# A nanobody against a DegV family protein

The target was a DegV family protein from a Dehalococcoidia bacterium: MAIKVVTDSGADLPAQLAEELGITVVPLYVRFGEEVYRDRVDISEDEFYRRLLHDPVHPSTTQPTPQDFADVYQKLSKEADGIISIHISR

The starting nanobody, numbered sequentially along its chain: EVQLQESGGGLVQAGGSLRLSCAASGSISGYKFLGWYRQAPGKQREVVAVIPGGGTTKYVDSVKGRFTISRDNAKNTVYLQMNSLKPEDTAVYYCNVRPSYLDPNEEWGKGTLVTVSS

Folding the sequences together gives this model.
């Protein structure tokens, strides 16, 4: 029996620890004006701070969509008997 | 959830100094994003200084060398020391805290007005 764990990037779980524990991280979205990025995929924490300090546009954060989670669950279901999802962003 | 109260604003002549305080109603030791922002009349709110989770303070270029952000976890307070003030620094200053840099559960203070006269 294999149980997979999923969380979002708002949990601030270090990427190495997530890999070691076998935890799948679904990125939050970061918006700078009209530009939207996926946290840890399209934009790093260092780049977030660089943009924050040098761009006049205040960034905002949104949760992953239900479809983003569904896509991850579909991929994981091929090798898992169950999925536990832990979200800190509501 | 914490409530934030800024203080220390006021009228000061150019070249002067002010120290802003942001007192939290509860513990801030677990917050990995602490920041000061400001909003000048007719402008959008902009970041001034931040303390990221790693602790290394960061500043916008316009205040580097003049402003210092710090925190005192024992007093649940965030500070902004502002030196060599310029009329361009005139704004309402707000503090902001988040559990992490992308956490939507952020808290804002109500602001404190800083007016720098020439």
């Amino acid at each position: 029996m294999a149980i997979k764990v999923v969380t979002d990037s708002g949990a601030d779980l270090p990427a190495q620890l997530a890999e070691e524990l076998g935890i799948t991280v679904v990125p939050l979205y970061v918006r700078f004006g009209e530009e939207v990025y996926r946290d840890r995929v399209d934009i790093s924490e260092d780049e977030f701070y660089r943009r924050l300090l040098h761009d006049p546009v205040h960034p905002s954060t949104t949760q992953p969509t239900p479809q983003d989670f569904a896509d991850v669950y579909q991929k994981l279901s091929k090798e898992a008997d169950g999925i536990i999802s832990i979200h800190i962003s509501r | 959830e914490v409530q934030l109260q800024e203080s220390g604003g006021g009228l000061v002549q150019a070249g002067g100094s002010l120290r802003l305080s942001c007192a939290a109603s509860g513990s801030i030791s677990g917050y990995k994003f602490l920041g000061w922002y400001r909003q000048a009349p007719g402008k959008q709110r902009e970041v001034v200084a931040v303390i990221p989770g790693g602790g290394t303070t960061k500043y916008v270029d316009s205040v580097k060398g003049r402003f210092t952000i710090s925190r005192d976890n024992a007093k649940n307070t965030v500070y902004l020391q502002m030196n060599s003030l310029k009329p361009e620094d005139t704004a309402v200053y707000y503090c902001n805290v988040r559990p992490s840099y992308l956490d939507p559960n952020e808290e804002w203070g109500k602001g404190t007005l800083v007016t720098v006269s020439s």

All structures and binding outcomes here were computed from models of the complex, not measured.

## CDR2 and CDR3 at the target's acidic residues

Trial 1 put arginine in place of the binder's Gly53, which had no stable contact, and alanine in place of Leu102, which lay against the target's Val30, Asp39 and Phe48. The swaps yielded a tighter predicted binder, which became the reference, the design to build on and compare against. Arg53 formed salt bridges with target Asp12 and Glu45, despite the nearby Arg40, while Ala102 kept only a backbone hydrogen bond to Thr61. The new charge pairs may have outweighed the lost packing, but neither swap was tested alone.

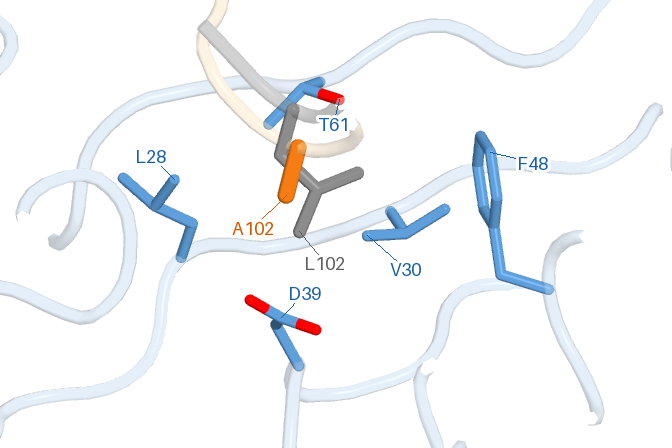
Alanine in place of Leu102 near target Val30, Asp39 and Phe48, with the old side chain gray, the new orange and target residues blue. Only one of the repeated predictions is pictured each time, with dashes for its possible hydrogen bonds; some don't hold up in repeat predictions, and the text doesn't count them.

Trial 2 put glutamate in place of Lys58, which touched target Tyr49 and Leu53, and arginine in place of Ser100, which touched Asp12 and hydrogen-bonded to Gly10's backbone. The variant showed a gain in computed affinity and became the reference. Glu58 kept only Leu53. Arg100, though also near target Arg40, formed salt bridges with Asp12 and Asp39 and hydrogen-bonded to Ser9's backbone. Its long reach and forked, positive tip probably suited this acidic patch.

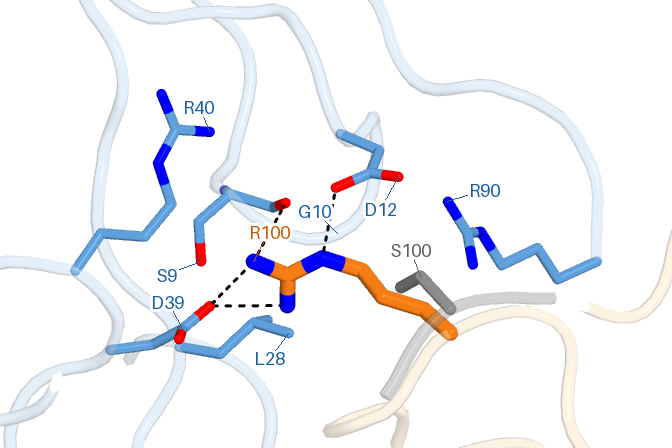
Arginine in place of Ser100, with target Ser9, Asp12, Asp39 and Arg40.

Trial 3 tried serine in place of Arg53, the partner of target Asp12 and Glu45, and isoleucine in place of Pro104, which rested on Thr61. Afterward the binder was predicted to hold far more loosely than the reference. No reliable complex emerged, so contacts could not explain the loss.

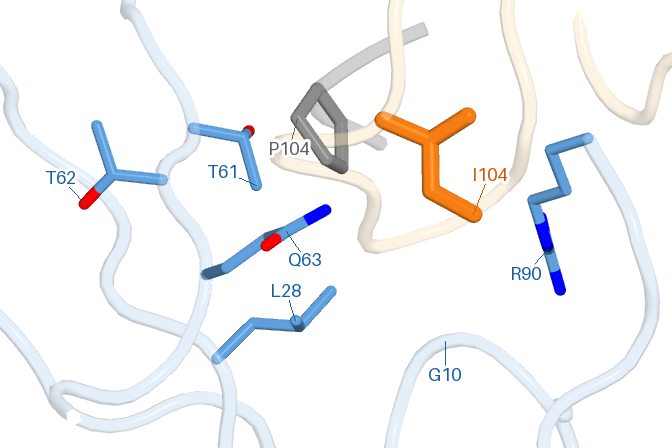
Isoleucine in place of Pro104, overlaid on the earlier pose near target Thr61, Thr62 and Gln63.

Trial 4 put serine in place of Arg100, which bridged target Asp12 and Asp39, and glutamine in place of Pro104, beside Thr61. With these introduced, binding was expected to weaken greatly. The binder could not be placed with confidence; losing either the charge or proline's backbone rigidity might have contributed.

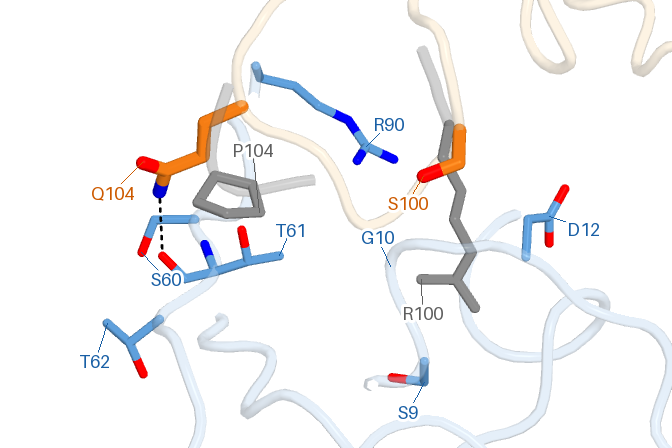
Serine in place of Arg100 and glutamine in place of Pro104, with target Asp12 and Thr61.

Trial 5 put glycine in place of Arg53 and serine in place of Arg100, which between them paired with target Asp12, Asp39 and Glu45. The prediction: a worse binder. Gly53 only grazed Tyr49 and Ser100 resumed its earlier contacts, suggesting that the salt bridges had mattered. Trial 4 shared Ser100 and fell further, so its proline swap apparently cost more than removing Arg53.

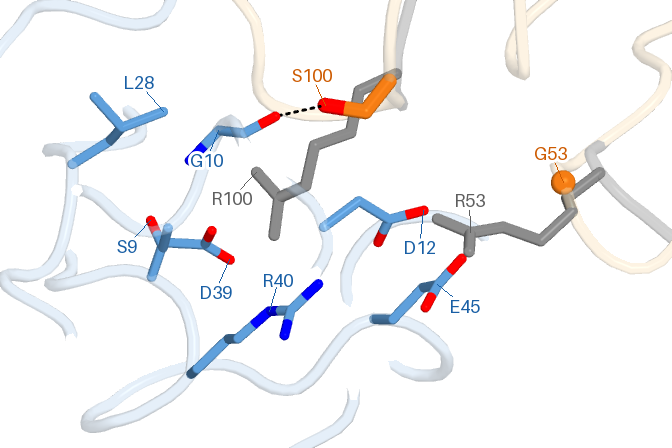
Glycine in place of Arg53 and serine in place of Arg100, with target Asp12, Asp39 and Glu45.

## CDR3 along the target's His58 and Thr61

Trial 6 put glutamine in place of Arg98, which brushed target Phe48 and His58, and asparagine in place of Pro104, on Thr61. This yielded a much looser binder in the model. Gln98 skimmed His58 and Pro59, Asn104 found no lasting partner, and the binder shifted, breaking Arg53's bridge to Glu45 and Arg100's bond to Ser9. Proline's ring may have held CDR3 in a shape that supported those contacts.

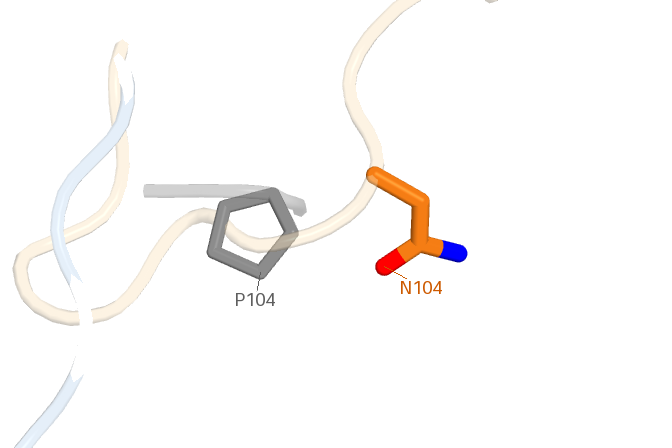
Asparagine in place of Pro104, with the old binder overlaid on the new pose.

Trial 7 tried lysine in place of Arg100, which engaged target Ser9, Asp12 and Asp39, and threonine in place of Glu106, which hydrogen-bonded to His58. The result was a large loss in predicted affinity, with no trustworthy pose. Lysine kept the charge but offered fewer hydrogen-bond donors, though losing Glu106 could equally have been responsible.

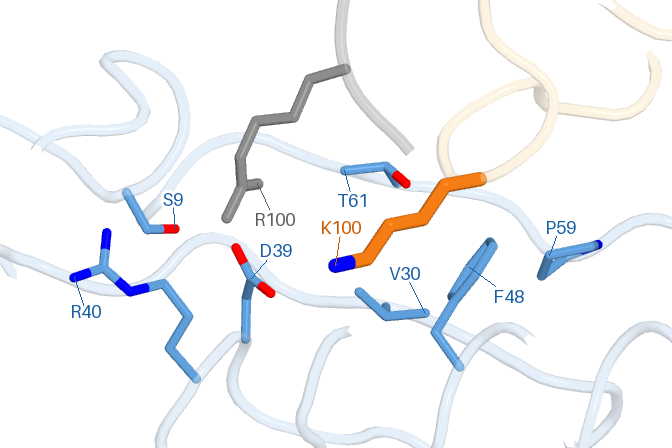
Lysine in place of Arg100, overlaid on the earlier pose near target Ser9, Asp39 and Arg40.

## Around the target's Tyr49 helix

Trial 8 put leucine in place of Tyr101 and glutamate in place of Asp103. The tyrosine had hydrogen-bonded to target Asp39 and lain against Glu45, Phe48 and Tyr49; the aspartate had paired with Arg90 and made a backbone hydrogen bond to Thr61. After the swaps, the modelled binder held far more loosely than the reference. Its placement was uncertain, but leucine's lack of an aromatic ring and hydroxyl was a plausible cause.

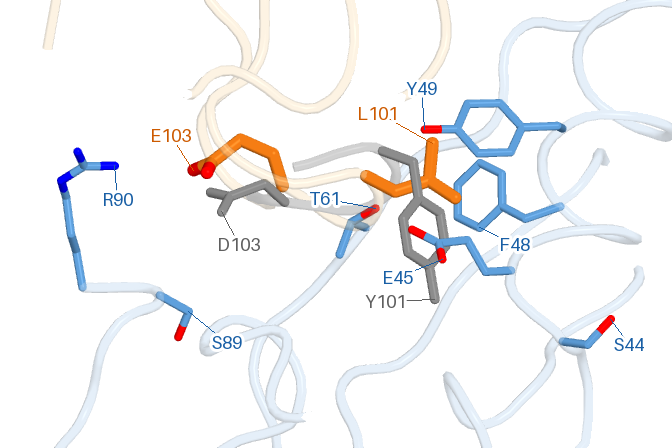
Leucine in place of Tyr101 and glutamate in place of Asp103, with target Phe48, Tyr49 and Arg90.

Trial 9 put threonine in place of Phe33, isoleucine in place of Pro52 and arginine in place of Pro99. Phe33 had touched target Tyr49 and Leu52, Pro52 had touched Tyr49, and Pro99 had grazed Arg90. With all three introduced, binding was predicted to improve, and this became the reference. Thr33 hydrogen-bonded to Tyr49 while Ile52 packed against it, plausibly serving both its polar and its hydrophobic character. Arg99 sat near the like-charged Arg90, with no evident benefit. The credit could not be divided among the swaps.

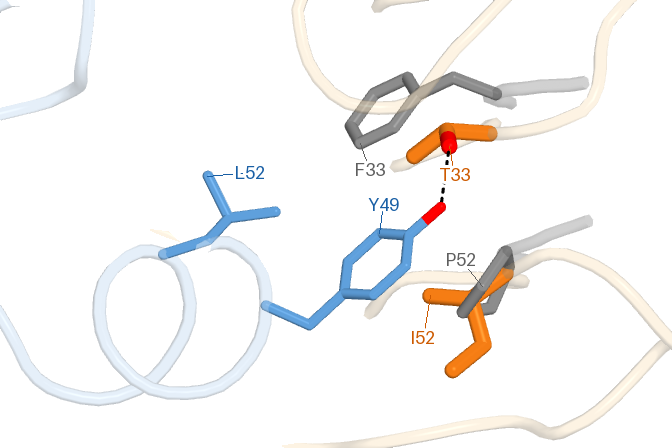
Threonine in place of Phe33 and isoleucine in place of Pro52, with target Tyr49 and Leu52.

Trial 10 put lysine in place of Tyr31 and proline in place of Thr57, neither previously in steady contact with the target. The prediction: a better binder, and the next reference. The new residues made no steady contact either, so any effect was presumably indirect. Elsewhere, Arg53 gained a salt bridge with target Asp46 and packing against Tyr49, Arg99 hydrogen-bonded to Gly10's backbone, and Lys32 lost its bridge to Asp12.

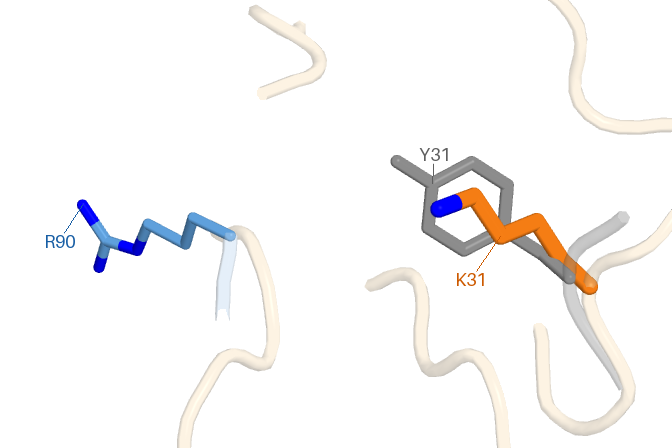
Lysine in place of Tyr31, with target Arg90.

## The target's Asp12 loop and Thr61 strand

Trial 11 put leucine in place of Arg99 and glycine in place of Arg100. Both arginines had paired with target Asp12 and bonded to the nearby backbone. The swaps yielded a far looser predicted binder. Leu99 merely leaned on Asp12 and Gly100 scarcely reached it, so the missing salt bridges and hydrogen bonds probably drove the loss.

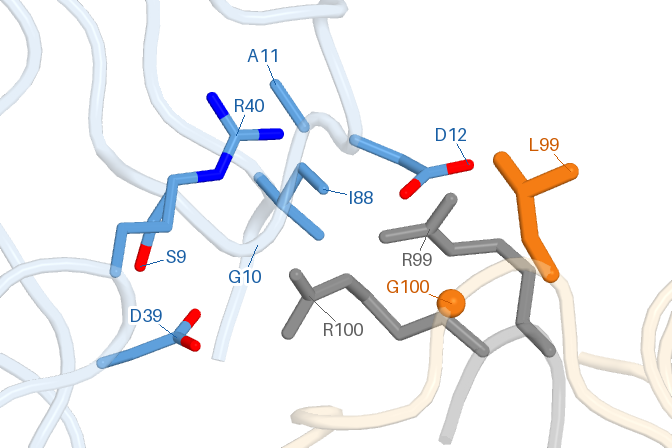
Leucine in place of Arg99 and glycine in place of Arg100, with target Gly10, Asp12 and Asp39.

Trial 12 tried phenylalanine in place of Ile52, on target Tyr49, and threonine in place of Pro104, which by now lay along Thr61, Thr62 and Gln63. Computed affinity fell steeply. Without a dependable structure, crowding at Tyr49 and a loosened CDR3 remained guesses.

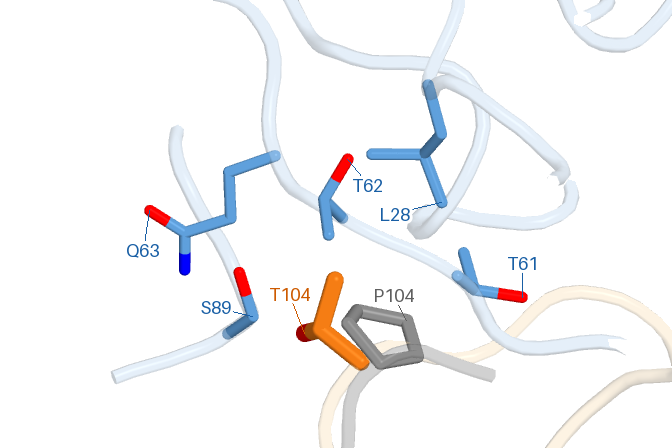
Threonine in place of Pro104, with target Thr61, Thr62 and Gln63.

Trial 13 put asparagine in place of Asp103, now only brushing target Thr61, and glutamine in place of Pro104, on the same strand. The binder was then expected to hold much more loosely than the reference, and no convincing pose was found. Since Asp103 had touched so little, the proline swap seemed the likelier cause.

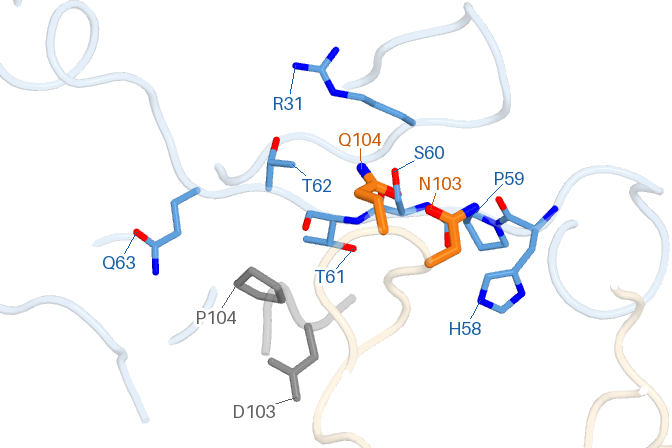
Asparagine in place of Asp103 and glutamine in place of Pro104, overlaid on the earlier pose near target Thr61 and Thr62.

Trial 14 put serine in place of Arg100, the partner of target Asp12 and Asp39, and leucine in place of Ala102, which touched Phe48 and Thr61. With these introduced, predicted binding weakened sharply. Leu102 regained Val30 and Asp39, but Ser100 only rested against Asp12, and Pro104 lost Thr62. Extra hydrophobic packing apparently could not replace the arginine's polar contacts.

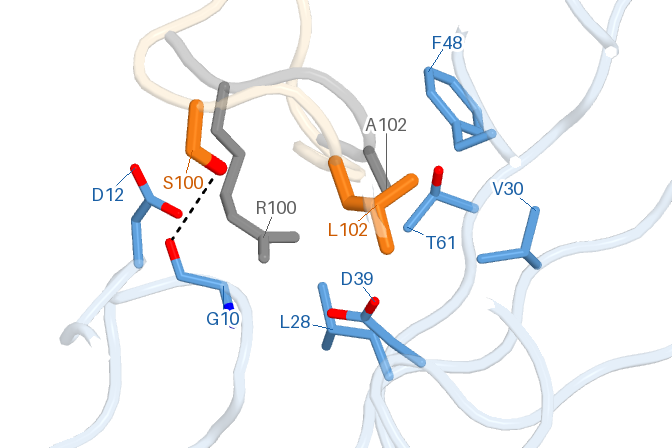
Serine in place of Arg100 and leucine in place of Ala102, with target Asp12, Val30, Asp39 and Phe48.

Trial 15 put lysine in place of Val50, which touched target Leu53, and leucine in place of Pro104, along Thr61 to Gln63. The prediction: a far worse binder, with no reliable placement. A charge beside the hydrophobic Leu53 might have hurt, as might losing the proline.

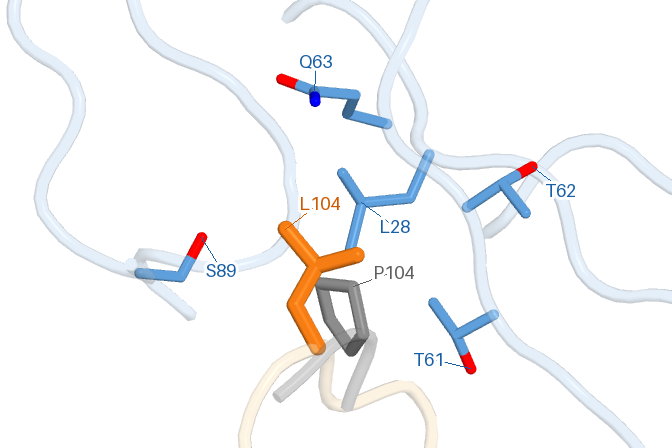
Leucine in place of Pro104, with target Thr61, Thr62 and Gln63.

Trial 16 put valine in place of Tyr101, which spanned target Asp39 and the Tyr49 helix, and leucine in place of Pro104, on the Thr61 strand. This yielded a much looser computed binder, whose contacts could not be established. Valine was probably too short to cover the tyrosine's site, though the proline swap confounded that reading.

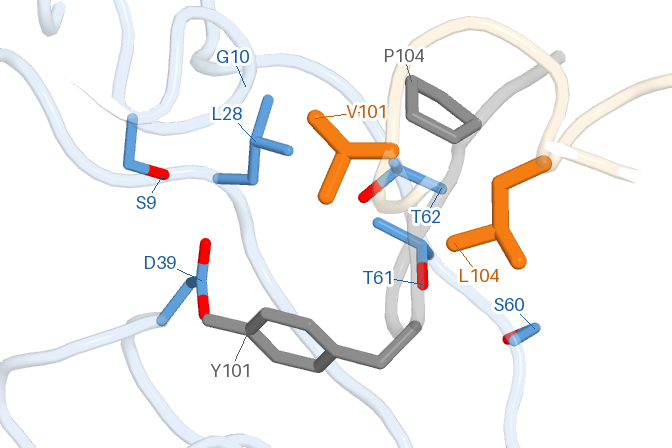
Valine in place of Tyr101 and leucine in place of Pro104, overlaid on the earlier pose near target Asp39 and Thr61.

## The interface as a whole

The best design carried the swaps of trials 1, 2, 9 and 10 and was predicted to bind far better than the start: EVQLQESGGGLVQAGGSLRLSCAASGSISGKKTLGWYRQAPGKQREVVAVIIRGGTPEYVDSVKGRFTISRDNAKNTVYLQMNSLKPEDTAVYYCNVRRRYADPNEEWGKGTLVTVSS

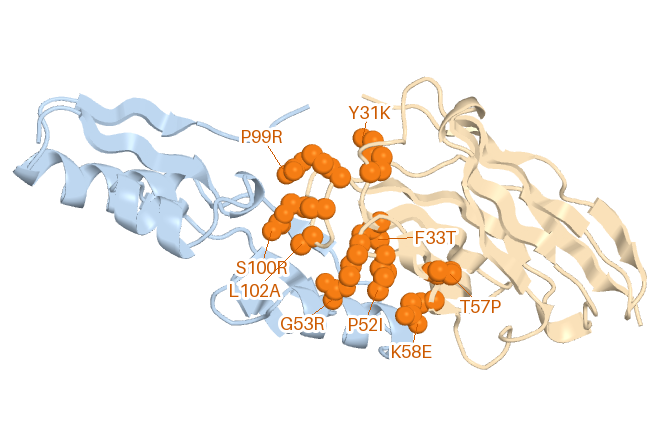
The final complex, with the target pale blue, the binder pale orange and side chains changed from the start as orange spheres.

The predictions favored arginines facing the target's acidic residues: binder Arg53 against Glu45 and Asp46, Arg99 against Asp12, and Arg100 against Asp12 and Asp39. Along the target's helix, they favored an aromatic hydrogen-bond donor at binder position 101, a small polar residue at 33 and an aliphatic one at 52, all meeting Tyr49, with Val50 against Leu53. Alanine sufficed at 102, and Pro104 suited the Thr61 strand.

The predictions disfavored removing the arginines, trading Tyr101 for an aliphatic residue, and every variant that replaced Pro104. Because swaps always came in groups, these preferences were inferred from combinations, with the most repeated support for keeping Arg100 and Pro104.